Interviewer: The target is an ester cyclase from a Bacteroidota bacterium, possibly a single domain of it: MNKNEELVRNVFKVWETGNTEEIEQYTDSNFMEHTPDPAFKSDKKGIEYVKDLISTYREAFSNLKVDIKQVITNENKAVVYSTFKGKHTGMLNDIPPTNKEVSFDNIDIMEINNGKISGHWGIADNLNLMMQIGVLTEAELHPH

The starting nanobody, numbered sequentially rather than by an antibody scheme, is: EVQLVESGGGLVQAGGSLRLSCVASGIGSNVNKMAWYRQPPGNERDWVATIYDDTITSADSVKGRFTVSRDNAKNTLYLQMNSLEPEDTATYYCWDIRGGIWGQGTLVTVSS

Folding the sequences together gives this model.
């Protein structure tokens, strides 16, 4: 396993453990998030944005697991295809706990400088997530 | 159009009880996937409790004091509030999880 693959796997382990202070050893102090999640409300930047995002997901989903399916690396980037799994037992933005099991896919592109993550782009399958917890069923009944 | 109408709010002394009602009406309406929220004066809405089919969850601040129930025949959601504290003072809203629809609210004032 190359160093960049090991680095990104360690990052996703923090999502499973919730030890958000550990993110600092994997993340550059000038880290930039390029695709902030529009459903996630935070006024924080850099590493603090990442910590806040992890904490928000762990508050929303109990027993959060990250099933890494593919990792593609080069010298300064990693792309991770994963599935997040958990149970919706806490607030997800304005959506109250529904107690539903969830499983939704993610693609994450990470820029790596000097053995640390310096940038992130990401897409989550939020449509599937919202259908699993029952929010989008009403939206599908009113097409335009 | 689904409409939600809350009632049962009022002034009550600390330690007292109230039961709030939320009546859903309109084509396709039901009370299967609902939540209670509250908005204290000058603050944002806070989640209180959820009923999702046969599962009920509650915020820690109200656990053991507030109970959610429903009567499907009347299309009505209930919030039984016991052991009320001044911190429970708020406008209480029901919310339809599936449609994202808010009621107009009912004011609860808990005096010390």
């Amino acid at each position: 396993m190359n160093k960049n693959e090991e680095l990104v796997r360690n990052v996703f382990k923090v999502w499973e453990t919730g030890n958000t202070e550990e993110i600092e050893q994997y993340t550059d102090s000038n880290f930039m998030e390029h695709t902030p999640d529009p459903a996630f409300k935070s006024d924080k930047k850099g590493i603090e944005y990442v910590k806040d995002l992890i904490s928000t997901y762990r508050e929303a989903f109990s027993n959060l697991k990250v099933d890494i399916k593919q990792v593609i690396t080069n010298e300064n980037k990693a792309v991770v295809y994963s599935t997040f799994k958990g149970k919706h037992t806490g607030m997800l933005n304005d959506i109250p706990p529904t107690n539903k099991e969830v499983s939704f896919d993610n693609i994450d592109i990470m820029e790596i400088n000097n053995g640390k993550i310096s940038g992130h782009w990401g897409i989550a399958d939020n449509l599937n997530l919202m259908m699993q917890i029952g929010v989008l069923t009403e939206a599908e009944l009113h097409p335009h | 159009e689904v409409q939600l109408v809350e009632s049962g709010g009022g002034l009550v002394q600390a330690g007292g009880s109230l039961r709030l009602s939320c009546v859903a009406s309109g084509i396709g309406s039901n009370v299967n996937k609902m939540a209670w929220y509250r908005q204290p004066p000058g603050n944002e809405r806070d989640w209180v409790a959820t009923i999702y089919d046969d599962t009920i969850t509650s915020a820690d601040s109200v656990k053991g004091r507030f109970t959610v129930s429903r009567d499907n025949a009347k299309n009505t959601l209930y919030l039984q509030m016991n052991s009320l504290e001044p911190e429970d003072t708020a406008t209480y809203y029901c919310w339809d999880i599936r449609g994202g629809i808010w009621g107009q609210g009912t004011l609860v004032t808990v005096s010390s």

Which part of the target matters here?

Designer: Two mostly loop segments. One includes Asp94, Pro96, Pro97 and Thr98 and enters a strand at Asn99 and Lys100; the other runs from Ile133 through Gly134 and Val135 to Glu140. All structures and binding changes here are computed predictions, not measurements. The starting nanobody has no reliable placement on the target.

Interviewer: What happens with p.Thr50Ala+p.Tyr52Glu, both in the binder's CDR2?

Designer: The modelled interaction gets weaker. One swap removes a hydroxyl and the other trades an aromatic ring for an acid, but neither design docks convincingly, so contacts can't explain the drop.

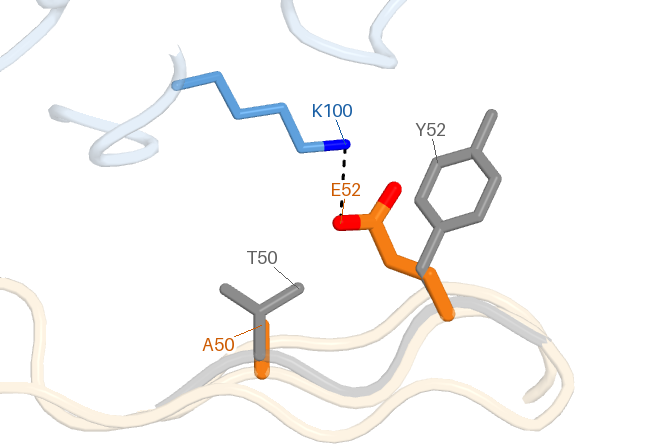
The swaps p.Thr50Ala+p.Tyr52Glu with target Lys100, the old binder overlaid on the new pose; old side chains are gray, new ones orange and target residues blue. In every panel, a dashed line is a polar contact in that particular model; a bond that most other predictions lack is treated as absent in the text.

Interviewer: And p.Thr57Arg+p.Trp95Tyr?

Designer: That mutant scores below the start. CDR2 gains a long, positive side chain and CDR3 a smaller aromatic, with the binding position still uncertain.

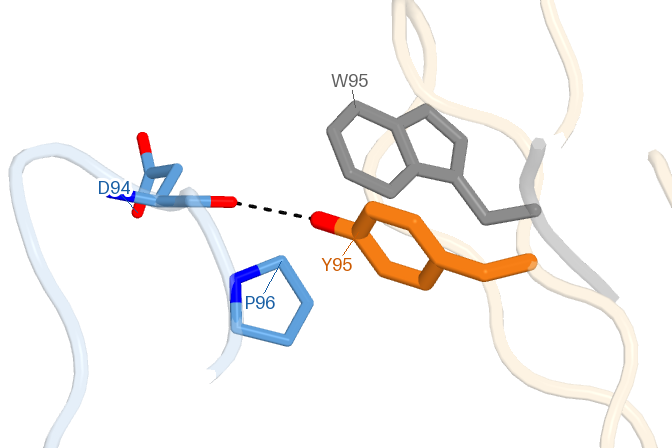
The swap p.Trp95Tyr with target Asp94 and Pro96.

Interviewer: Suppose that arginine comes with another CDR2 swap, in p.Thr55Pro+p.Thr57Arg?

Designer: It is predicted to bind more weakly. Proline restricts the backbone, and no dependable pose emerges. Both mutants with Arg57 lose ground, though neither isolates it.

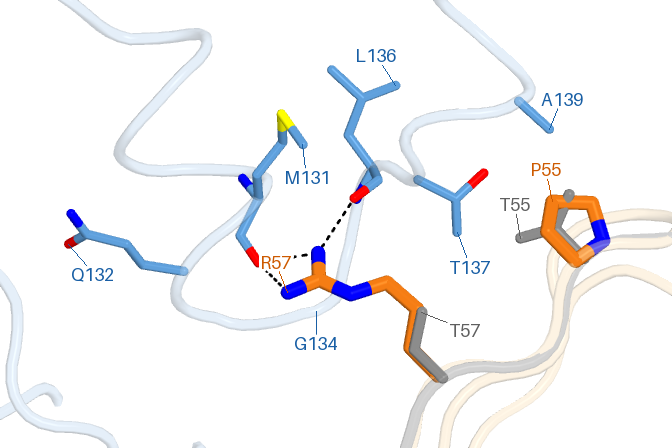
The swaps p.Thr55Pro+p.Thr57Arg with target residues including Gln132, Gly134 and Leu136, the old binder overlaid on the new pose.

Interviewer: How does p.Tyr52Arg+p.Gly99Tyr fare?

Designer: The modelled interface deteriorates. CDR2 gains a positive charge and a flexible CDR3 glycine becomes a bulky ring, but neither has an identifiable partner on the target.

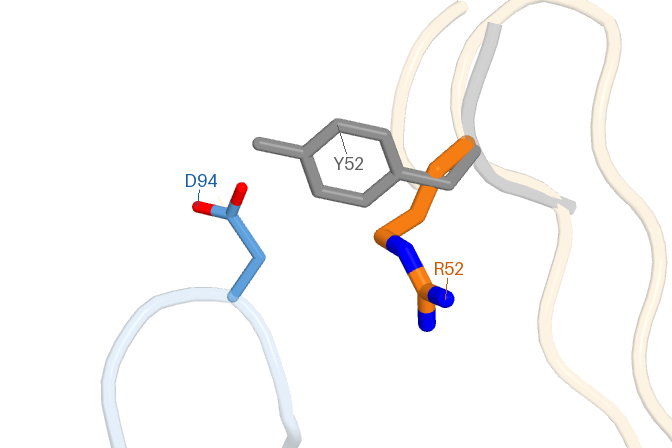
The swap p.Tyr52Arg with target Asp94, the old binder overlaid on the new pose.

Interviewer: What about p.Ala35Phe+p.Tyr52Pro?

Designer: It ranks below the start. Adding bulk in CDR1 while stiffening CDR2 leaves the docking unresolved.

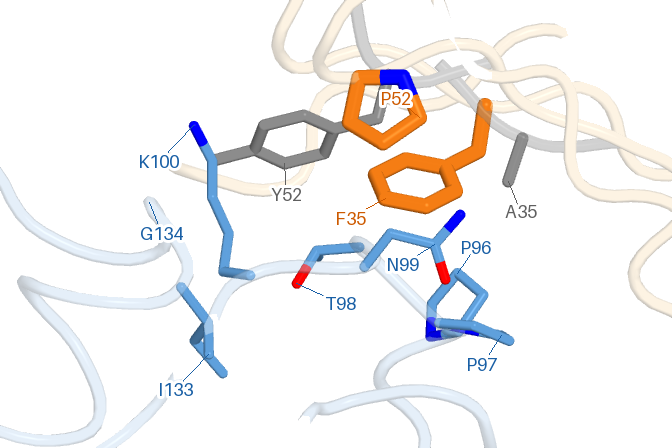
The swaps p.Ala35Phe+p.Tyr52Pro with target Pro96 through Lys100, Ile133 and Gly134.

Interviewer: And p.Thr55Asn+p.Gly99Tyr?

Designer: Predicted binding weakens. Asparagine keeps position 55 polar, and the CDR3 tyrosine returns, again without a trustworthy interface to interpret.

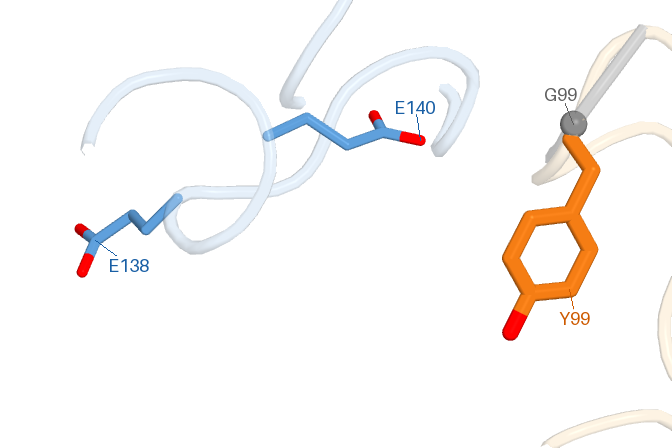
The swap p.Gly99Tyr with target Glu138 and Glu140.

Interviewer: What comes of p.Thr50Trp+p.Trp95Arg?

Designer: A weaker modelled interaction. CDR2 gains a large ring while CDR3 trades one for a charge. The pose is too uncertain to show which matters.

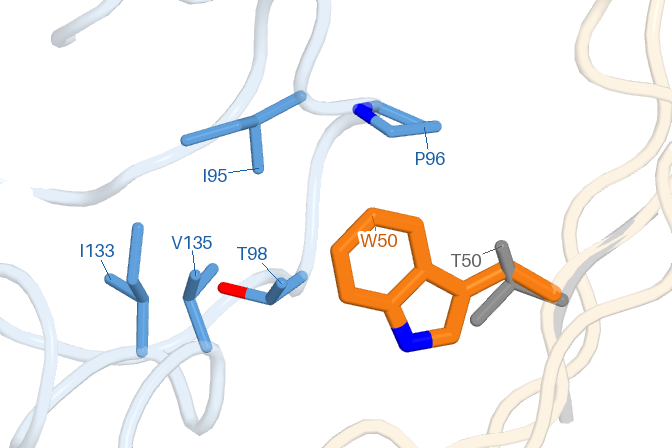
The swap p.Thr50Trp with target Ile95, Pro96, Thr98, Ile133 and Val135, the old binder overlaid on the new pose.

Interviewer: How about p.Tyr52Gly+p.Arg98Asn?

Designer: This scores below the start. Position 52 loses its side chain and CDR3 a positive charge, and the nanobody remains unplaced.

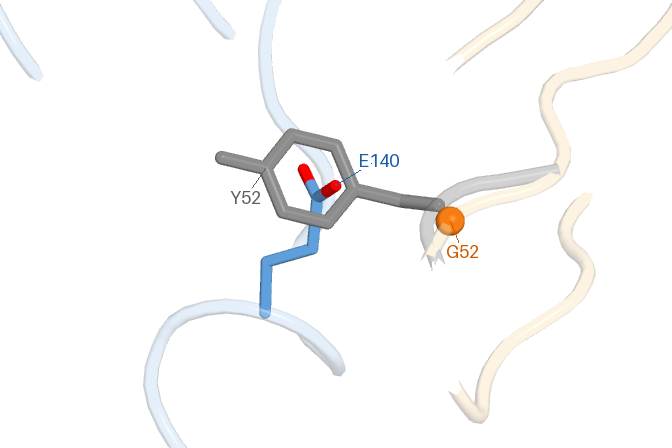
The swap p.Tyr52Gly with target Glu140, the old binder overlaid on the new pose.

Interviewer: And p.Ile56Leu+p.Thr57Ser?

Designer: The modelled interface deteriorates. Both CDR2 swaps are conservative, removing branching next to the backbone, and there are no reliable contacts to account for the loss.

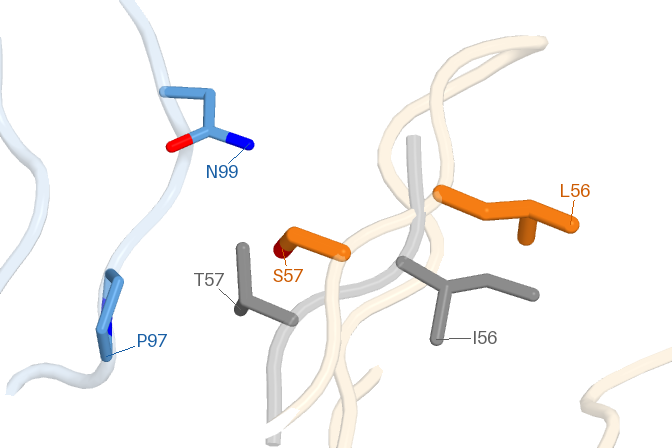
The swaps p.Ile56Leu+p.Thr57Ser with target Pro97 and Asn99.

Interviewer: What does p.Tyr52Val+p.Arg98Leu do?

Designer: It is predicted to bind more weakly. Both positions become aliphatic, with no settled pose. The start remains the best design so far.

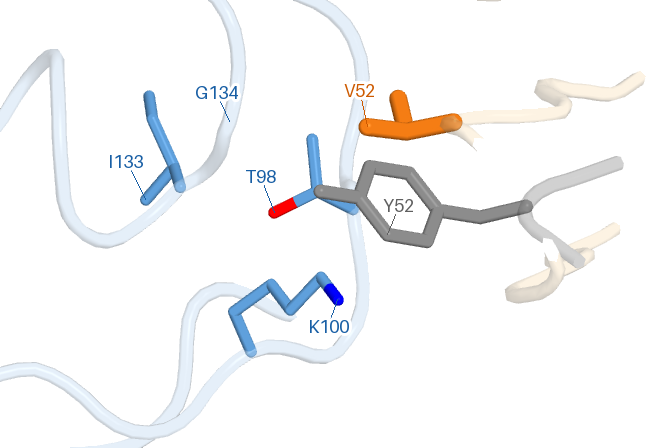
The swap p.Tyr52Val with target Thr98, Lys100, Ile133 and Gly134.

Interviewer: And that valine with a CDR1 swap, p.Lys33Arg+p.Tyr52Val?

Designer: The modelled interaction gets much stronger, and a credible pose appears. The binder's Arg33 lies against target Gly134 and hydrogen-bonds to its backbone, while Val52 nestles against target Thr98 and Lys100. Arginine offers more hydrogen-bond donors than lysine, which may suit exposed backbone, and compact valine may fit their nonpolar portions. Valine wasn't enough alongside Leu98, so Arg33, the retained Arg98, or both may matter. The pair is carried forward as the best design so far.

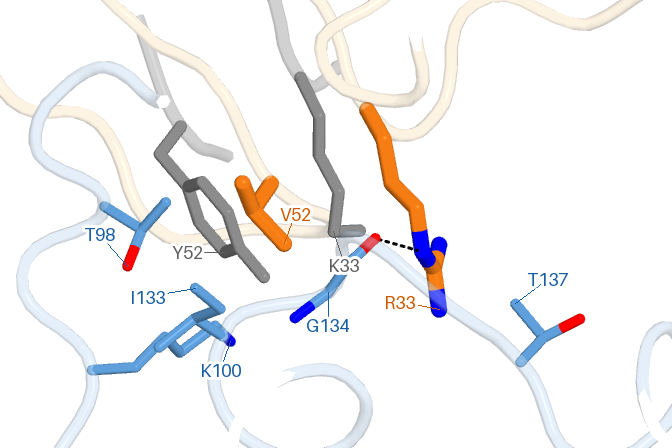
The swaps p.Lys33Arg+p.Tyr52Val with target Thr98, Lys100, Ile133, Gly134 and Thr137.

Interviewer: On that design, what about p.Asp53Tyr+p.Thr57Ser in CDR2?

Designer: Predicted binding is essentially unchanged. Asp53 has no consistent partner, and tyrosine only grazes target Thr137. Ser57 keeps threonine's contact with target Asn99 and adds a hydrogen bond to the Pro97 backbone. The binder's Thr55 gains packing against target Lys100, but Arg33 loses its packing against Gly134. Gains and losses may cancel, and neither swap is kept.

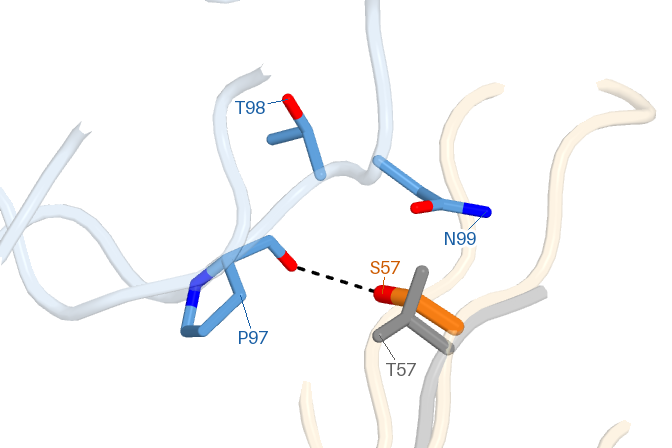
The swap p.Thr57Ser with target Pro97, Thr98 and Asn99.

Interviewer: And p.Thr55Ser+p.Thr57Ala?

Designer: The modelled interface improves. Where Thr55 hydrogen-bonds to target Lys100, Ser55 rests against that lysine and bonds to the Thr98 backbone instead. Ala57 touches target Pro97, Thr98 and Asn99, whereas threonine reaches only Asn99. The binder's Ile56 also gains a backbone hydrogen bond to Asn99. Smaller side chains plausibly let CDR2 lie closer, though the credit can't be divided. Both swaps join the best design so far.

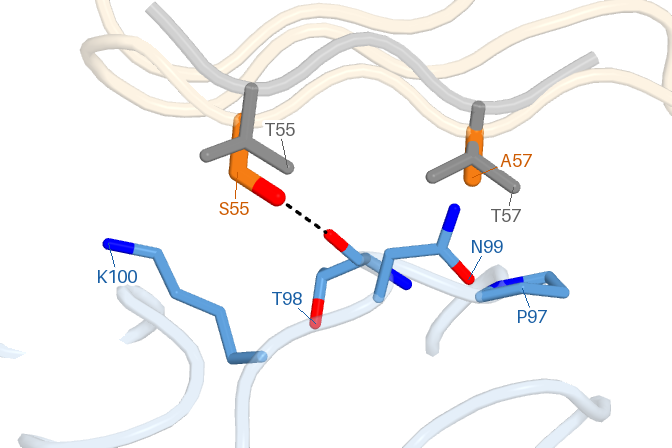
The swaps p.Thr55Ser+p.Thr57Ala with target Pro97, Thr98, Asn99 and Lys100.

Interviewer: From there, what happens with p.Val52Leu+p.Ser55His?

Designer: It is predicted to bind far more weakly. Leu52 keeps valine's contact with target Thr98 but exchanges Lys100 for Gly134, and His55 makes the same contacts as serine. Elsewhere, the binder's Arg33 loses its hydrogen bond to Gly134, Thr50 its packing on Pro97, and Ile56 its backbone bond to Asn99. Extra bulk at either position may push the binder out of its close fit. Val52 and Ser55 stay.

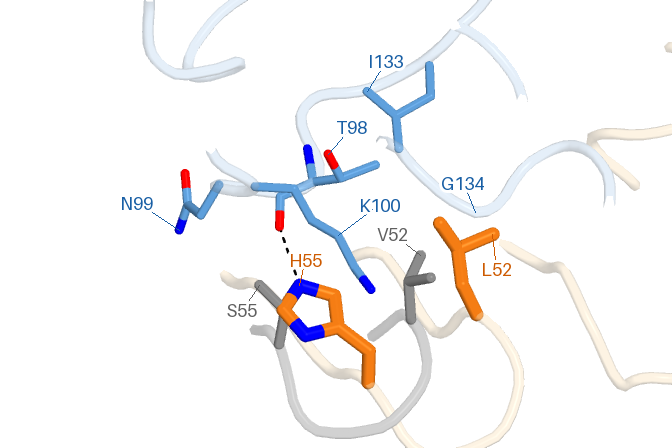
The swaps p.Val52Leu+p.Ser55His with target Thr98, Asn99, Lys100, Ile133 and Gly134.

Interviewer: And p.Asp53Pro+p.Gly100Lys?

Designer: That scores above the best design so far. In the design it builds on, Asp53 forms a salt bridge with target Lys100; Pro53 replaces this with a hydrogen bond through its own backbone. In CDR3, Gly100 has no lasting contact, whereas the binder's new Lys100 forms a salt bridge with target Asp94. Arg33 loses its bond to the Gly134 backbone but gains packing on target Val135, and Thr50 picks up Pro96. The new charge pair and a stiffer CDR2 could each help, and both swaps are kept.

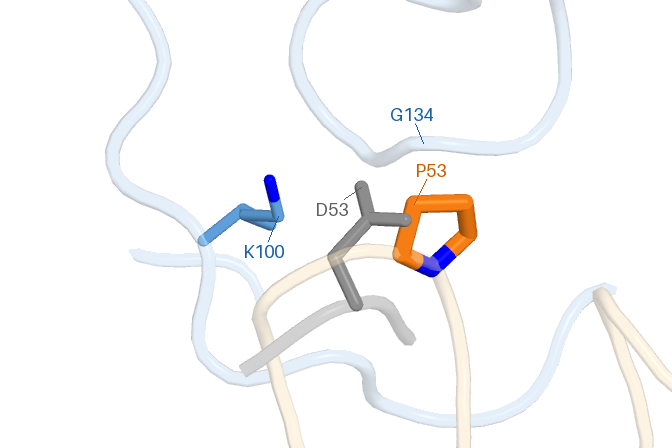
The swap p.Asp53Pro with target Lys100 and Gly134.

Interviewer: Which design comes out best overall?

Designer: The one carrying p.Lys33Arg+p.Tyr52Val+p.Asp53Pro+p.Thr55Ser+p.Thr57Ala+p.Gly100Lys. It has a confidently modelled interface and is predicted to bind far more tightly than the start. Its sequence is: EVQLVESGGGLVQAGGSLRLSCVASGIGSNVNRMAWYRQPPGNERDWVATIVPDSIASADSVKGRFTVSRDNAKNTLYLQMNSLEPEDTATYYCWDIRGKIWGQGTLVTVSS

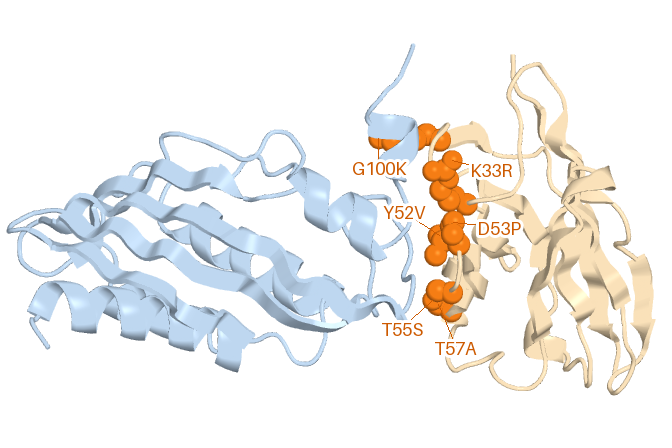
The whole final complex, with the target pale blue, the binder pale orange and side chains that differ from the start as orange spheres.

Interviewer: So what does this target want from a binder?

Designer: The predictions favor nonpolar cover for the target's Pro96 and Pro97, supplied by the binder's framework Trp47 and by Thr50, which also hydrogen-bonds to the Pro97 backbone. The binder's Ile97 bridges target Pro96 and Val135.

Along target Pro97 to Lys100, they favor a compact CDR2: valine at 52 for packing, proline at 53 with its backbone bond, a small hydroxyl at 55 and alanine at 57.

They also favor positive side chains facing the target's acids. The binder's Arg33 and Arg98 each pair with Glu140 while packing on Val135 and bonding to its backbone, and the binder's Lys100 pairs with Asp94.

They disfavor enlarging binder positions 52 and 55 together. Mutants that replace Arg98 or Trp95, or introduce Arg57 or Tyr99, also score lower, but those all lack a reliable pose. Since every swap comes paired, the evidence supports combinations more firmly than any single residue.